Researcher: How does a nanobody hold on to a site made largely of loops, where glycines and prolines offer exposed backbone and only scattered hydrophobic side chains lie between them? The target is a CoA-binding domain-containing protein from Agaricomycotina.

Target sequence: MQAAQQKTFLSAPKFAVIGASKDQSKWGTKVLQWYIERDLSVTPVHPKESELEGIAAVKDISEIPDLSNTSVSLITNPAITLNILKSLKEKDISPNALWLQPGVADQTVIDYLNESGLEEKAVFGGPCILVLGDGVRKSLL

Starting nanobody: QVQLQESGGGLVQAGGSLRLSCAVSGITFRLAVVYWYRQAPGKQRELVAIIGQSGETEYADSAKGRFTISRDNTKNTVYLQMDNLKPEDTAVYYCNAMNLDGEYWGQGTQVTVSS

Structure prediction before any mutation:
């Protein structure tokens, strides 16, 4: 599933996570920790928290520094995810790549990815970075 | 309470077939992604197949062309059809379901392929 998109995603020099919180049991926080544990440059995005896991957060995707060179992990419910994806078009901004974790992309989100052309740079519908990410990183060396 | 129950394992001659089932309860199955793994004695657990929410599939190289993963959302069940089985396929097979809230594992079902 999107093998080329997985490689493009993990080839980026910078990463961001939307959906992390202070709750250590949540997927978004585990994904943020996954980046930190590998010494990858990562920016958390959170509407209220100024810091997560010791890293300064930004308030939305438009505030991610150097977004075009940043691959963004999404761990948000489908309604929030759809709004984030639509905001990319509204603001005329584009990340390097997107990784929608399991449960993020319902059919409405998938339809929008296809209609907007974002599917060409998106991993969605099944792949989990916690399971596949290290294997993909090894393939890039 | 989330429960995953594997079934359909057993003893089979090489060249034979088995169909594994993973019944899922306690989560919204339609939104879940399901992975099949296997673990042979003395080996690391390895990914076998993935089925996404919309039925998209991916297979490990060892499974391609012989194994088929499928899902039935009306029965909240994922299947792994295993054809042309080889002794090297002998393992405990586990299903794993993921959604936004977490990751859930079954207890496993033994598959033994005799030569």
């Amino acid at each position: 599933m999107q093998a080329a998109q997985q490689k493009t995603f993990l080839s980026a020099p910078k990463f961001a996570v939307i959906g992390a919180s202070k709750d250590q049991s949540k997927w978004g926080t585990k994904v943020l920790q996954w980046y930190i544990e590998r010494d990858l440059s990562v920016t958390p995005v959170h509407p209220k928290e100024s810091e997560l896991e010791g890293i300064a957060a930004v308030k939305d995707i438009s505030e991610i520094p150097d977004l075009s060179n940043t691959s963004v992990s999404l761990i948000t419910n489908p309604a929030i995810t759809l709004n984030i994806l639509k905001s990319l078009k509204e603001k005329d901004i584009s990340p390097n790549a997107l990784w929608l974790q399991p449960g993020v992309a319902d059919q409405t989100v998938i339809d929008y990815l296809n209609e907007s052309g974002l599917e060409e740079k998106a991993v969605f519908g099944g792949p989990c970075i916690l399971v596949l990410g290290d294997g993909v990183r090894k393939s890039l060396l | 309470q989330v429960q995953l129950q594997e079934s359909g394992g057993g003893l089979v001659q090489a060249g034979g077939s088995l169909r594994l089932s993973c019944a899922v309860s306690g989560i919204t199955f339609r939104l879940a992604v399901v992975y099949w793994y296997r673990q042979a004695p003395g080996k690391q657990r390895e990914l076998v197949a993935i089925i996404g929410q919309s039925g998209e599939t991916e297979y490990a190289d060892s499974a391609k062309g012989r194994f088929t993963i499928s899902r039935d959302n009306t029965k909240n069940t994922v299947y792994l059809q295993m054809d042309n089985l080889k002794p090297e396929d002998t393992a405990v097979y586990y299903c794993n379901a993921m959604n936004l809230d977490g990751e859930y594992w079954g207890q496993g079902t033994q598959v033994t392929v005799s030569s």

Modeller: Exposed backbone needs well-placed hydrogen-bond partners, and nonpolar patches need side chains of matching shape. Every structure and outcome here is computed, with no experimental confirmation. Numbering runs sequentially along each chain, with no antibody scheme. All substitutions are in the nanobody, and each candidate is built on and compared with the best design so far.

Researcher: In CDR3, the backbone of N99 hydrogen-bonds to the target's W27. What verdict would you give N99R?

Modeller: Very unfavourable; predicted binding falls sharply. Arginine keeps the same backbone bond, so the contacts don't explain the loss. Its length or charge may suit the loop poorly.

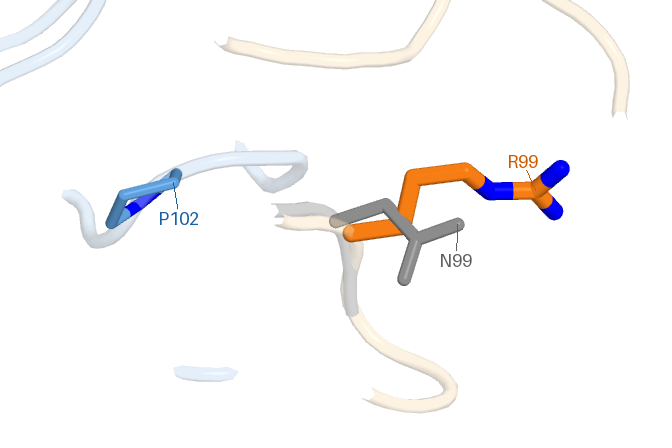
N99R beside the target's P102, with the old side chain gray, the new one orange and target residues blue. In every panel, a dashed line is a polar contact in that particular model; a bond that most other predictions lack is treated as absent in the text.

Researcher: E103, also in CDR3, lies against the target's W27. Would E103Q disrupt binding?

Modeller: No, predicted binding looks undisturbed. Glutamine rests on W27 too, suggesting that this contact depends more on shape than on negative charge. With no gain, the glutamate stays.

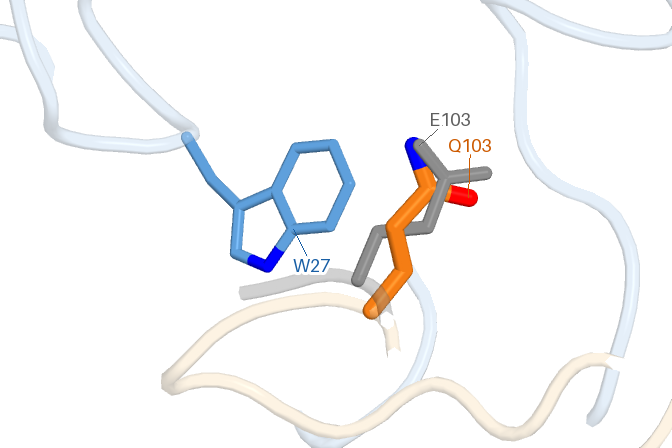
E103Q with the target's W27.

Researcher: Y35 in CDR1 hydrogen-bonds to the target's backbone at G126 and C128 and touches V131. E58 in CDR2 contacts the target's M1 and bonds to its backbone, while L100 in CDR3 meets the target's I75, T76, N77 and G103. Would Y35L, E58M and L100I together loosen the grip?

Modeller: Yes, the predicted grip is far weaker, and the complex has no reliable arrangement from which to read contacts. Leucine cannot replace tyrosine's side-chain hydrogen bonds, which is a plausible cause, but any of the three could be responsible.

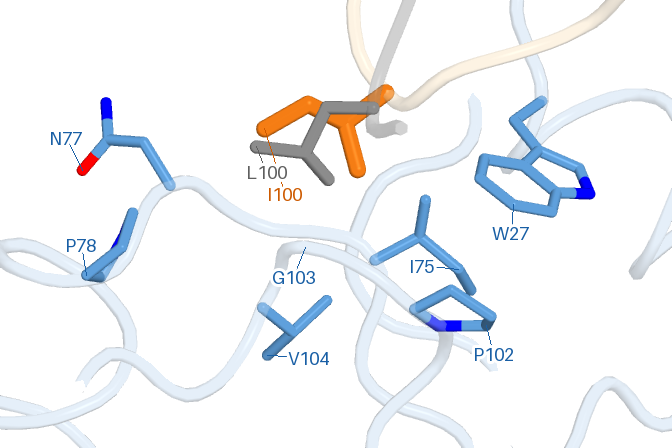
L100I among the target's W27, I75, N77, P102 and G103.

Researcher: What about L100S alone, replacing the leucine that spans the target's I75 to N77 and G103?

Modeller: Unfavourable; predicted binding goes down. Serine still touches G103 and gains a main-chain hydrogen bond with the target's P102, and the nanobody's Q53 settles against the target's G125. Contact with I75 to N77 disappears, however, probably because serine is too short to cover that stretch.

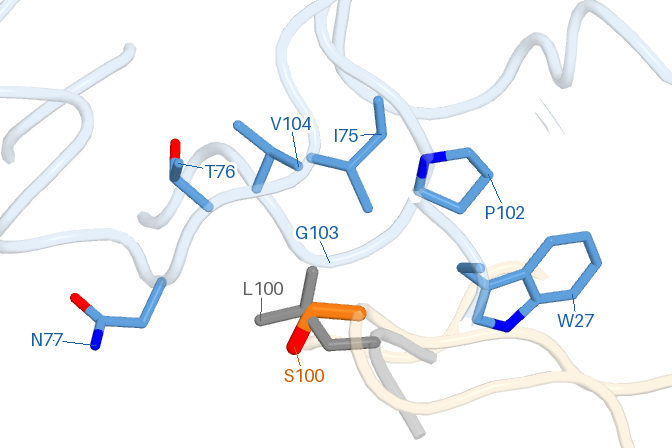
L100S with the target's I75, T76, N77, P102 and G103.

Researcher: V33 in CDR1 sits against the target's P102 and G126. Would V33Q disrupt binding?

Modeller: Yes, severely, according to the prediction. Glutamine keeps those neighbours and reaches the target's G125, but its amide finds no hydrogen bond across the interface. I infer that a longer, polar group is costly in this confined space.

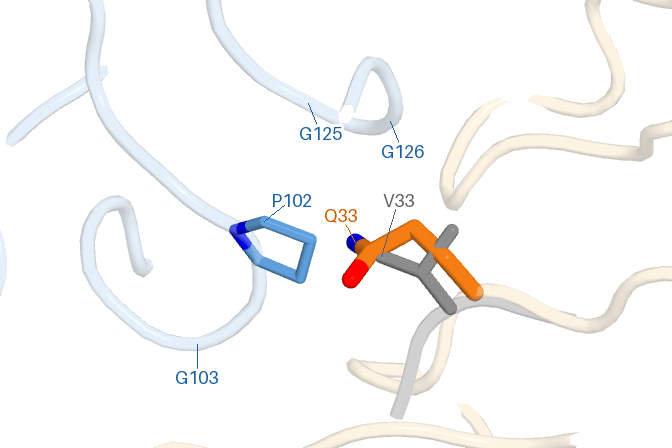
V33Q near the target's P102, G125 and G126.

Researcher: Would L100V lose grip, with a smaller hydrophobic residue facing the target's I75 to N77 and G103?

Modeller: Yes, the modelled grip loosens. Valine retains I75 and T76 and makes the main-chain bond with the target's P102, but lets go of N77 and G103. Being nonpolar seems insufficient without leucine's reach.

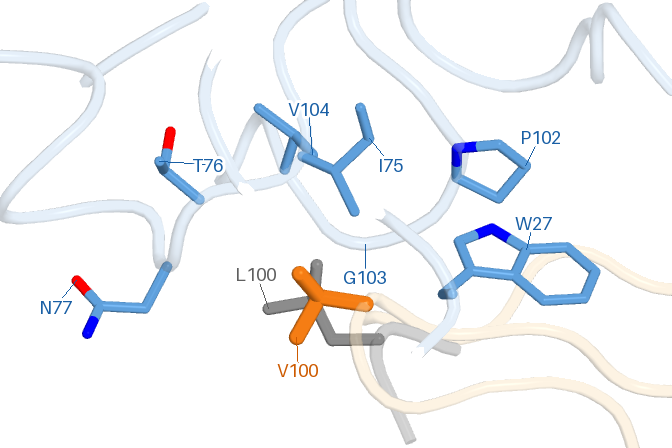
L100V with the target's I75, T76, N77, P102 and G103.

Researcher: And your verdict on L100F, which puts an aromatic ring at that same patch?

Modeller: Unfavourable; computed binding declines. Phenylalanine touches the target's T76, N77, G103 and V104 and bonds to P102 through the main chain, but misses I75. The nanobody's Q53 again meets the target's G125. Serine, valine and phenylalanine each give up part of leucine's footprint, so shape probably matters more than bulk. The starting nanobody remains the best design so far.

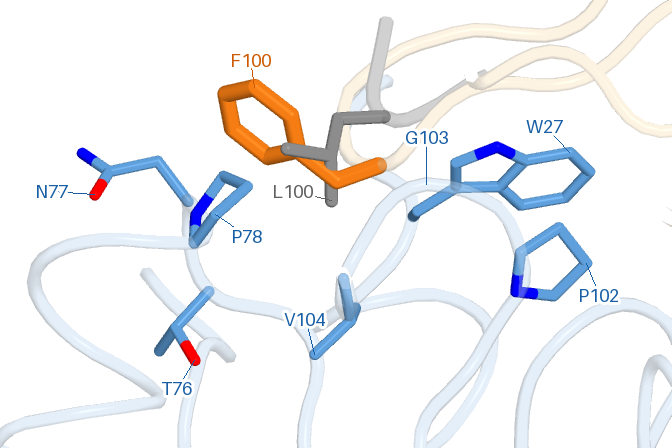
L100F beside the target's T76, N77, P102, G103 and V104.

Researcher: R30 in CDR1 has no lasting contact with the target. Would R30S disrupt binding?

Modeller: No, it enhances predicted binding and is carried forward. Serine makes no lasting contact either, though the nanobody's Q53 now rests on the target's G125. That contact also appears in weaker candidates, so it hardly explains the gain. An indirect effect of charge or loop shape is possible.

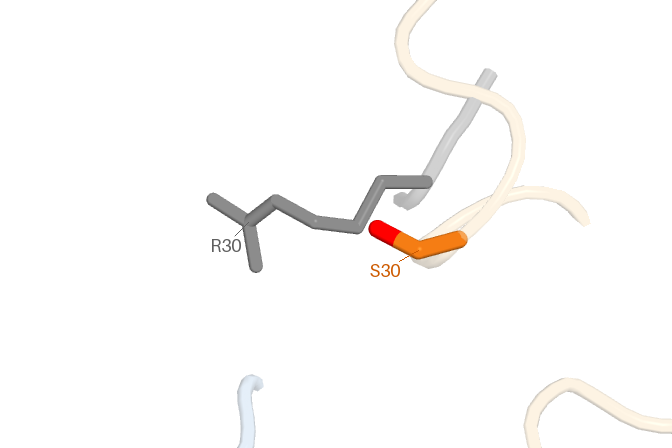
R30S, with no target residue near enough to be drawn.

Researcher: G52 in CDR2 grazes the target's M1, G125 and G126, and G102 in CDR3 brushes its W27. Would G52K and G102S, combined with L100V at the I75 to N77 patch, cost grip?

Modeller: Yes, a great deal in the prediction, and no dependable binding geometry emerges. L100V is already unfavourable alone. Replacing the glycines may add crowding or restrict the loops, but their effects can't be separated.

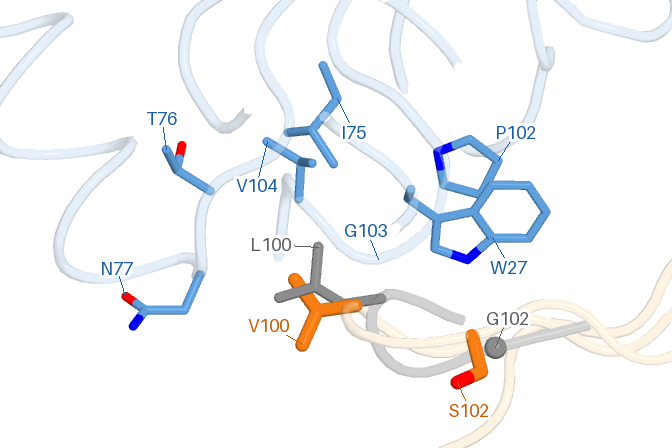
L100V and G102S near the target's W27, I75, T76, N77 and P102.

Researcher: A32 in CDR1 makes no steady contact, and V33 touches the target's P102 and G126. Q53 in CDR2 bonds to the target's A105 backbone and lies on G125, pairing with it main chain to main chain. How do you rate A32L, V33A and Q53T together?

Modeller: Favourable; predicted binding goes up, and all three enter the best design so far. L32 stays clear of the target, A33 keeps only G126, and T53 gives up A105 while preserving both interactions with G125. Shorter side chains at 33 and 53 may let the loops sit more comfortably, though no single substitution can take the credit.

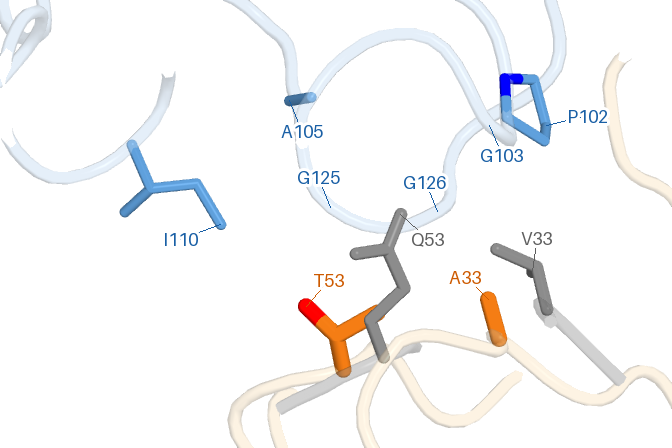
Q53T and V33A with the target's P102, A105, G125 and G126.

Researcher: Now A33 touches the target's G126, G52 skims M1 and G125, and N99 has its backbone bond to W27. Would A33P, G52N and N99M disrupt binding?

Modeller: Yes, predicted binding suffers badly. P33 contacts the target's G125 and G126, N52 leans on M1, and M99 keeps the W27 bond, so lost contacts offer little explanation. Proline's rigidity or the loss of glycine's flexibility could strain the loops.

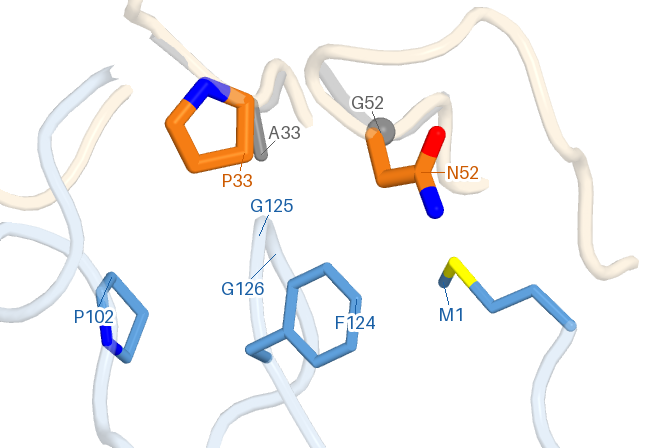
A33P and G52N near the target's M1, P102, G125 and G126.

Researcher: In the best design so far, E58 touches just the target's L132. Would an E58Y variant lose grip?

Modeller: No, its grip is expected to tighten, and the substitution is kept. Tyrosine contacts both M1 and L132 on the target. A broad ring probably suits those hydrophobic side chains better than a carboxylate, which is costly to shield from water.

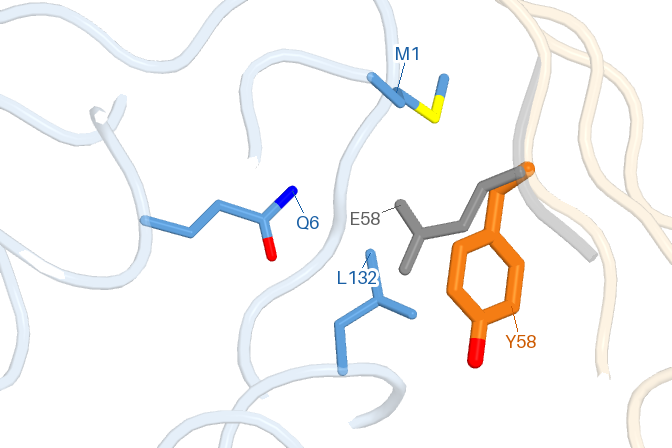
E58Y with the target's M1, Q6 and L132.

Researcher: Y58 covers the target's M1 and L132, L100 now meets I75, N77 and G103, and G102 is just within reach of W27. What is the verdict on Y58N, L100G and G102E?

Modeller: Strongly unfavourable; predicted binding drops steeply, and the placement of the nanobody is uncertain. Removing nonpolar surface from two separate patches is a likely cause, though the added charge could contribute.

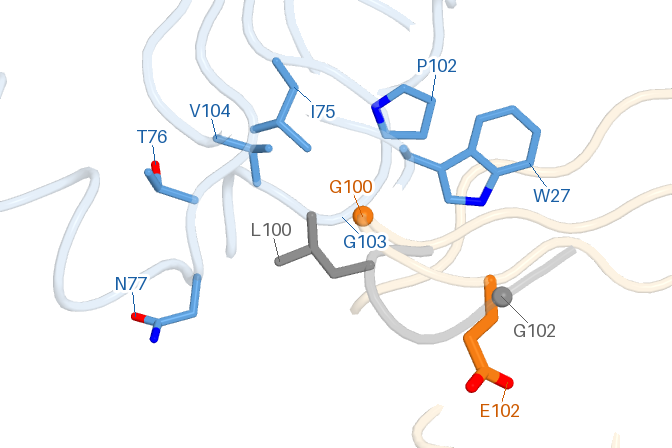
L100G and G102E near the target's W27, I75, N77 and G103.

Researcher: T53 pairs with the target's G125, L100 lies on I75, N77 and G103, and G102 grazes W27. Would T53R, L100A and G102N disrupt binding?

Modeller: Yes, the computed loss is large. R53 keeps its hold on the target's G125, bonds to Q107 and reaches I110. But A100 only brushes W27, P102 and G103, and N102 scarcely meets W27. Losing leucine's packing may outweigh the new contacts, although arginine's own effect is unknown.

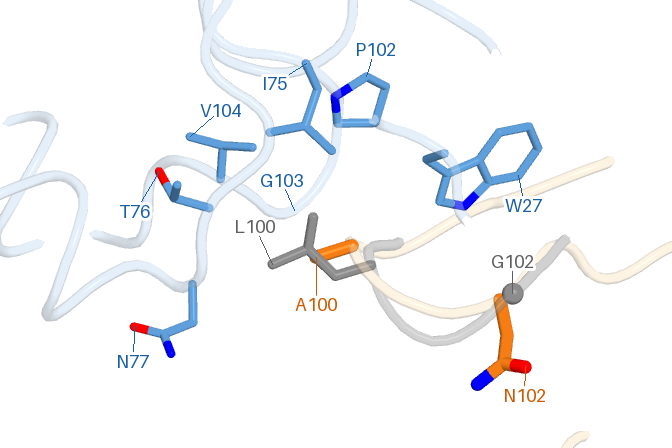
L100A and G102N with the target's W27, I75, N77, P102 and G103.

Researcher: G52 lightly touches the target's M1 and G125, Y58 rests on M1 and L132, and N99 bonds to W27. Would G52H, Y58S and N99Y weaken the grip?

Modeller: Yes, the modelled grip is much looser. H52 meets the target's P127, S58 loses steady contact, and the nanobody's I50 leaves M1. In CDR3, Y99 lies on the target's G103 and D101 reaches its K26. L100 makes backbone bonds to W27 and P102 but abandons I75 and N77. The interface appears to rearrange at the expense of both hydrophobic patches, with no one substitution clearly to blame.

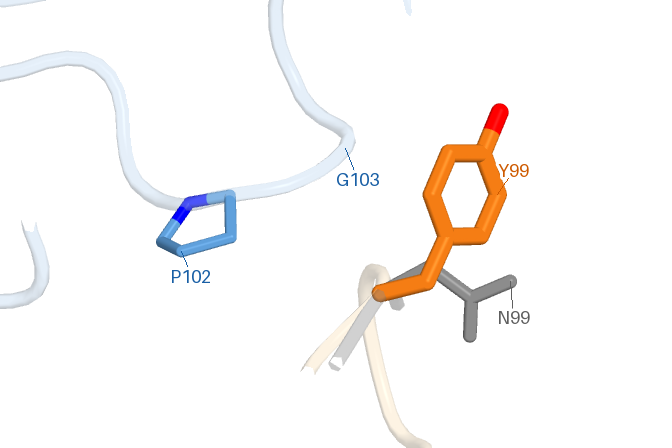
N99Y beside the target's P102 and G103.

Researcher: Which design comes out best overall?

Modeller: The one carrying R30S, A32L, V33A, Q53T and E58Y. Its predicted binding is far better than at the start, and its interface is modelled with confidence.

Final nanobody: QVQLQESGGGLVQAGGSLRLSCAVSGITFSLLAVYWYRQAPGKQRELVAIIGTSGETYYADSAKGRFTISRDNTKNTVYLQMDNLKPEDTAVYYCNAMNLDGEYWGQGTQVTVSS

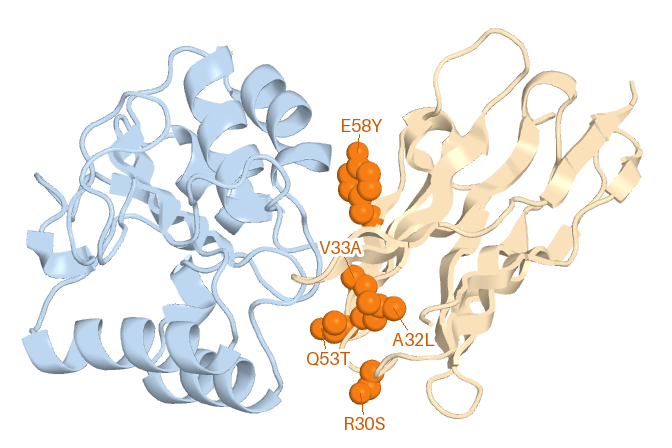
The whole final complex, with the target pale blue, the nanobody pale orange and side chains that differ from the start as orange spheres.

Researcher: So what does this target want from a binder?

Modeller: The predictions favour hydrophobic side chains of the right shape, arranged around hydrogen bonds to the target's backbone. Leucine at nanobody position 100 fits the target's I75, N77 and G103 better than serine, valine or phenylalanine. An aromatic at 58, alongside I50, covers the target's M1 and L132, while M98 lies against its W27, P102 and C128.

Between these patches, Y35 bonds to the target's G126 and C128, and the main chain at 53 pairs with G125, though neither is tested alone. The target's W27 takes a backbone bond from N99 and accepts either glutamate or glutamine at nanobody position 103.

The predictions also favour a small nonpolar residue at 33, and serine over arginine at 30. They argue against glutamine at 33 and arginine at 99. Keeping the nanobody's glycines at 52 and 102 looks prudent, although that evidence comes only from combined substitutions.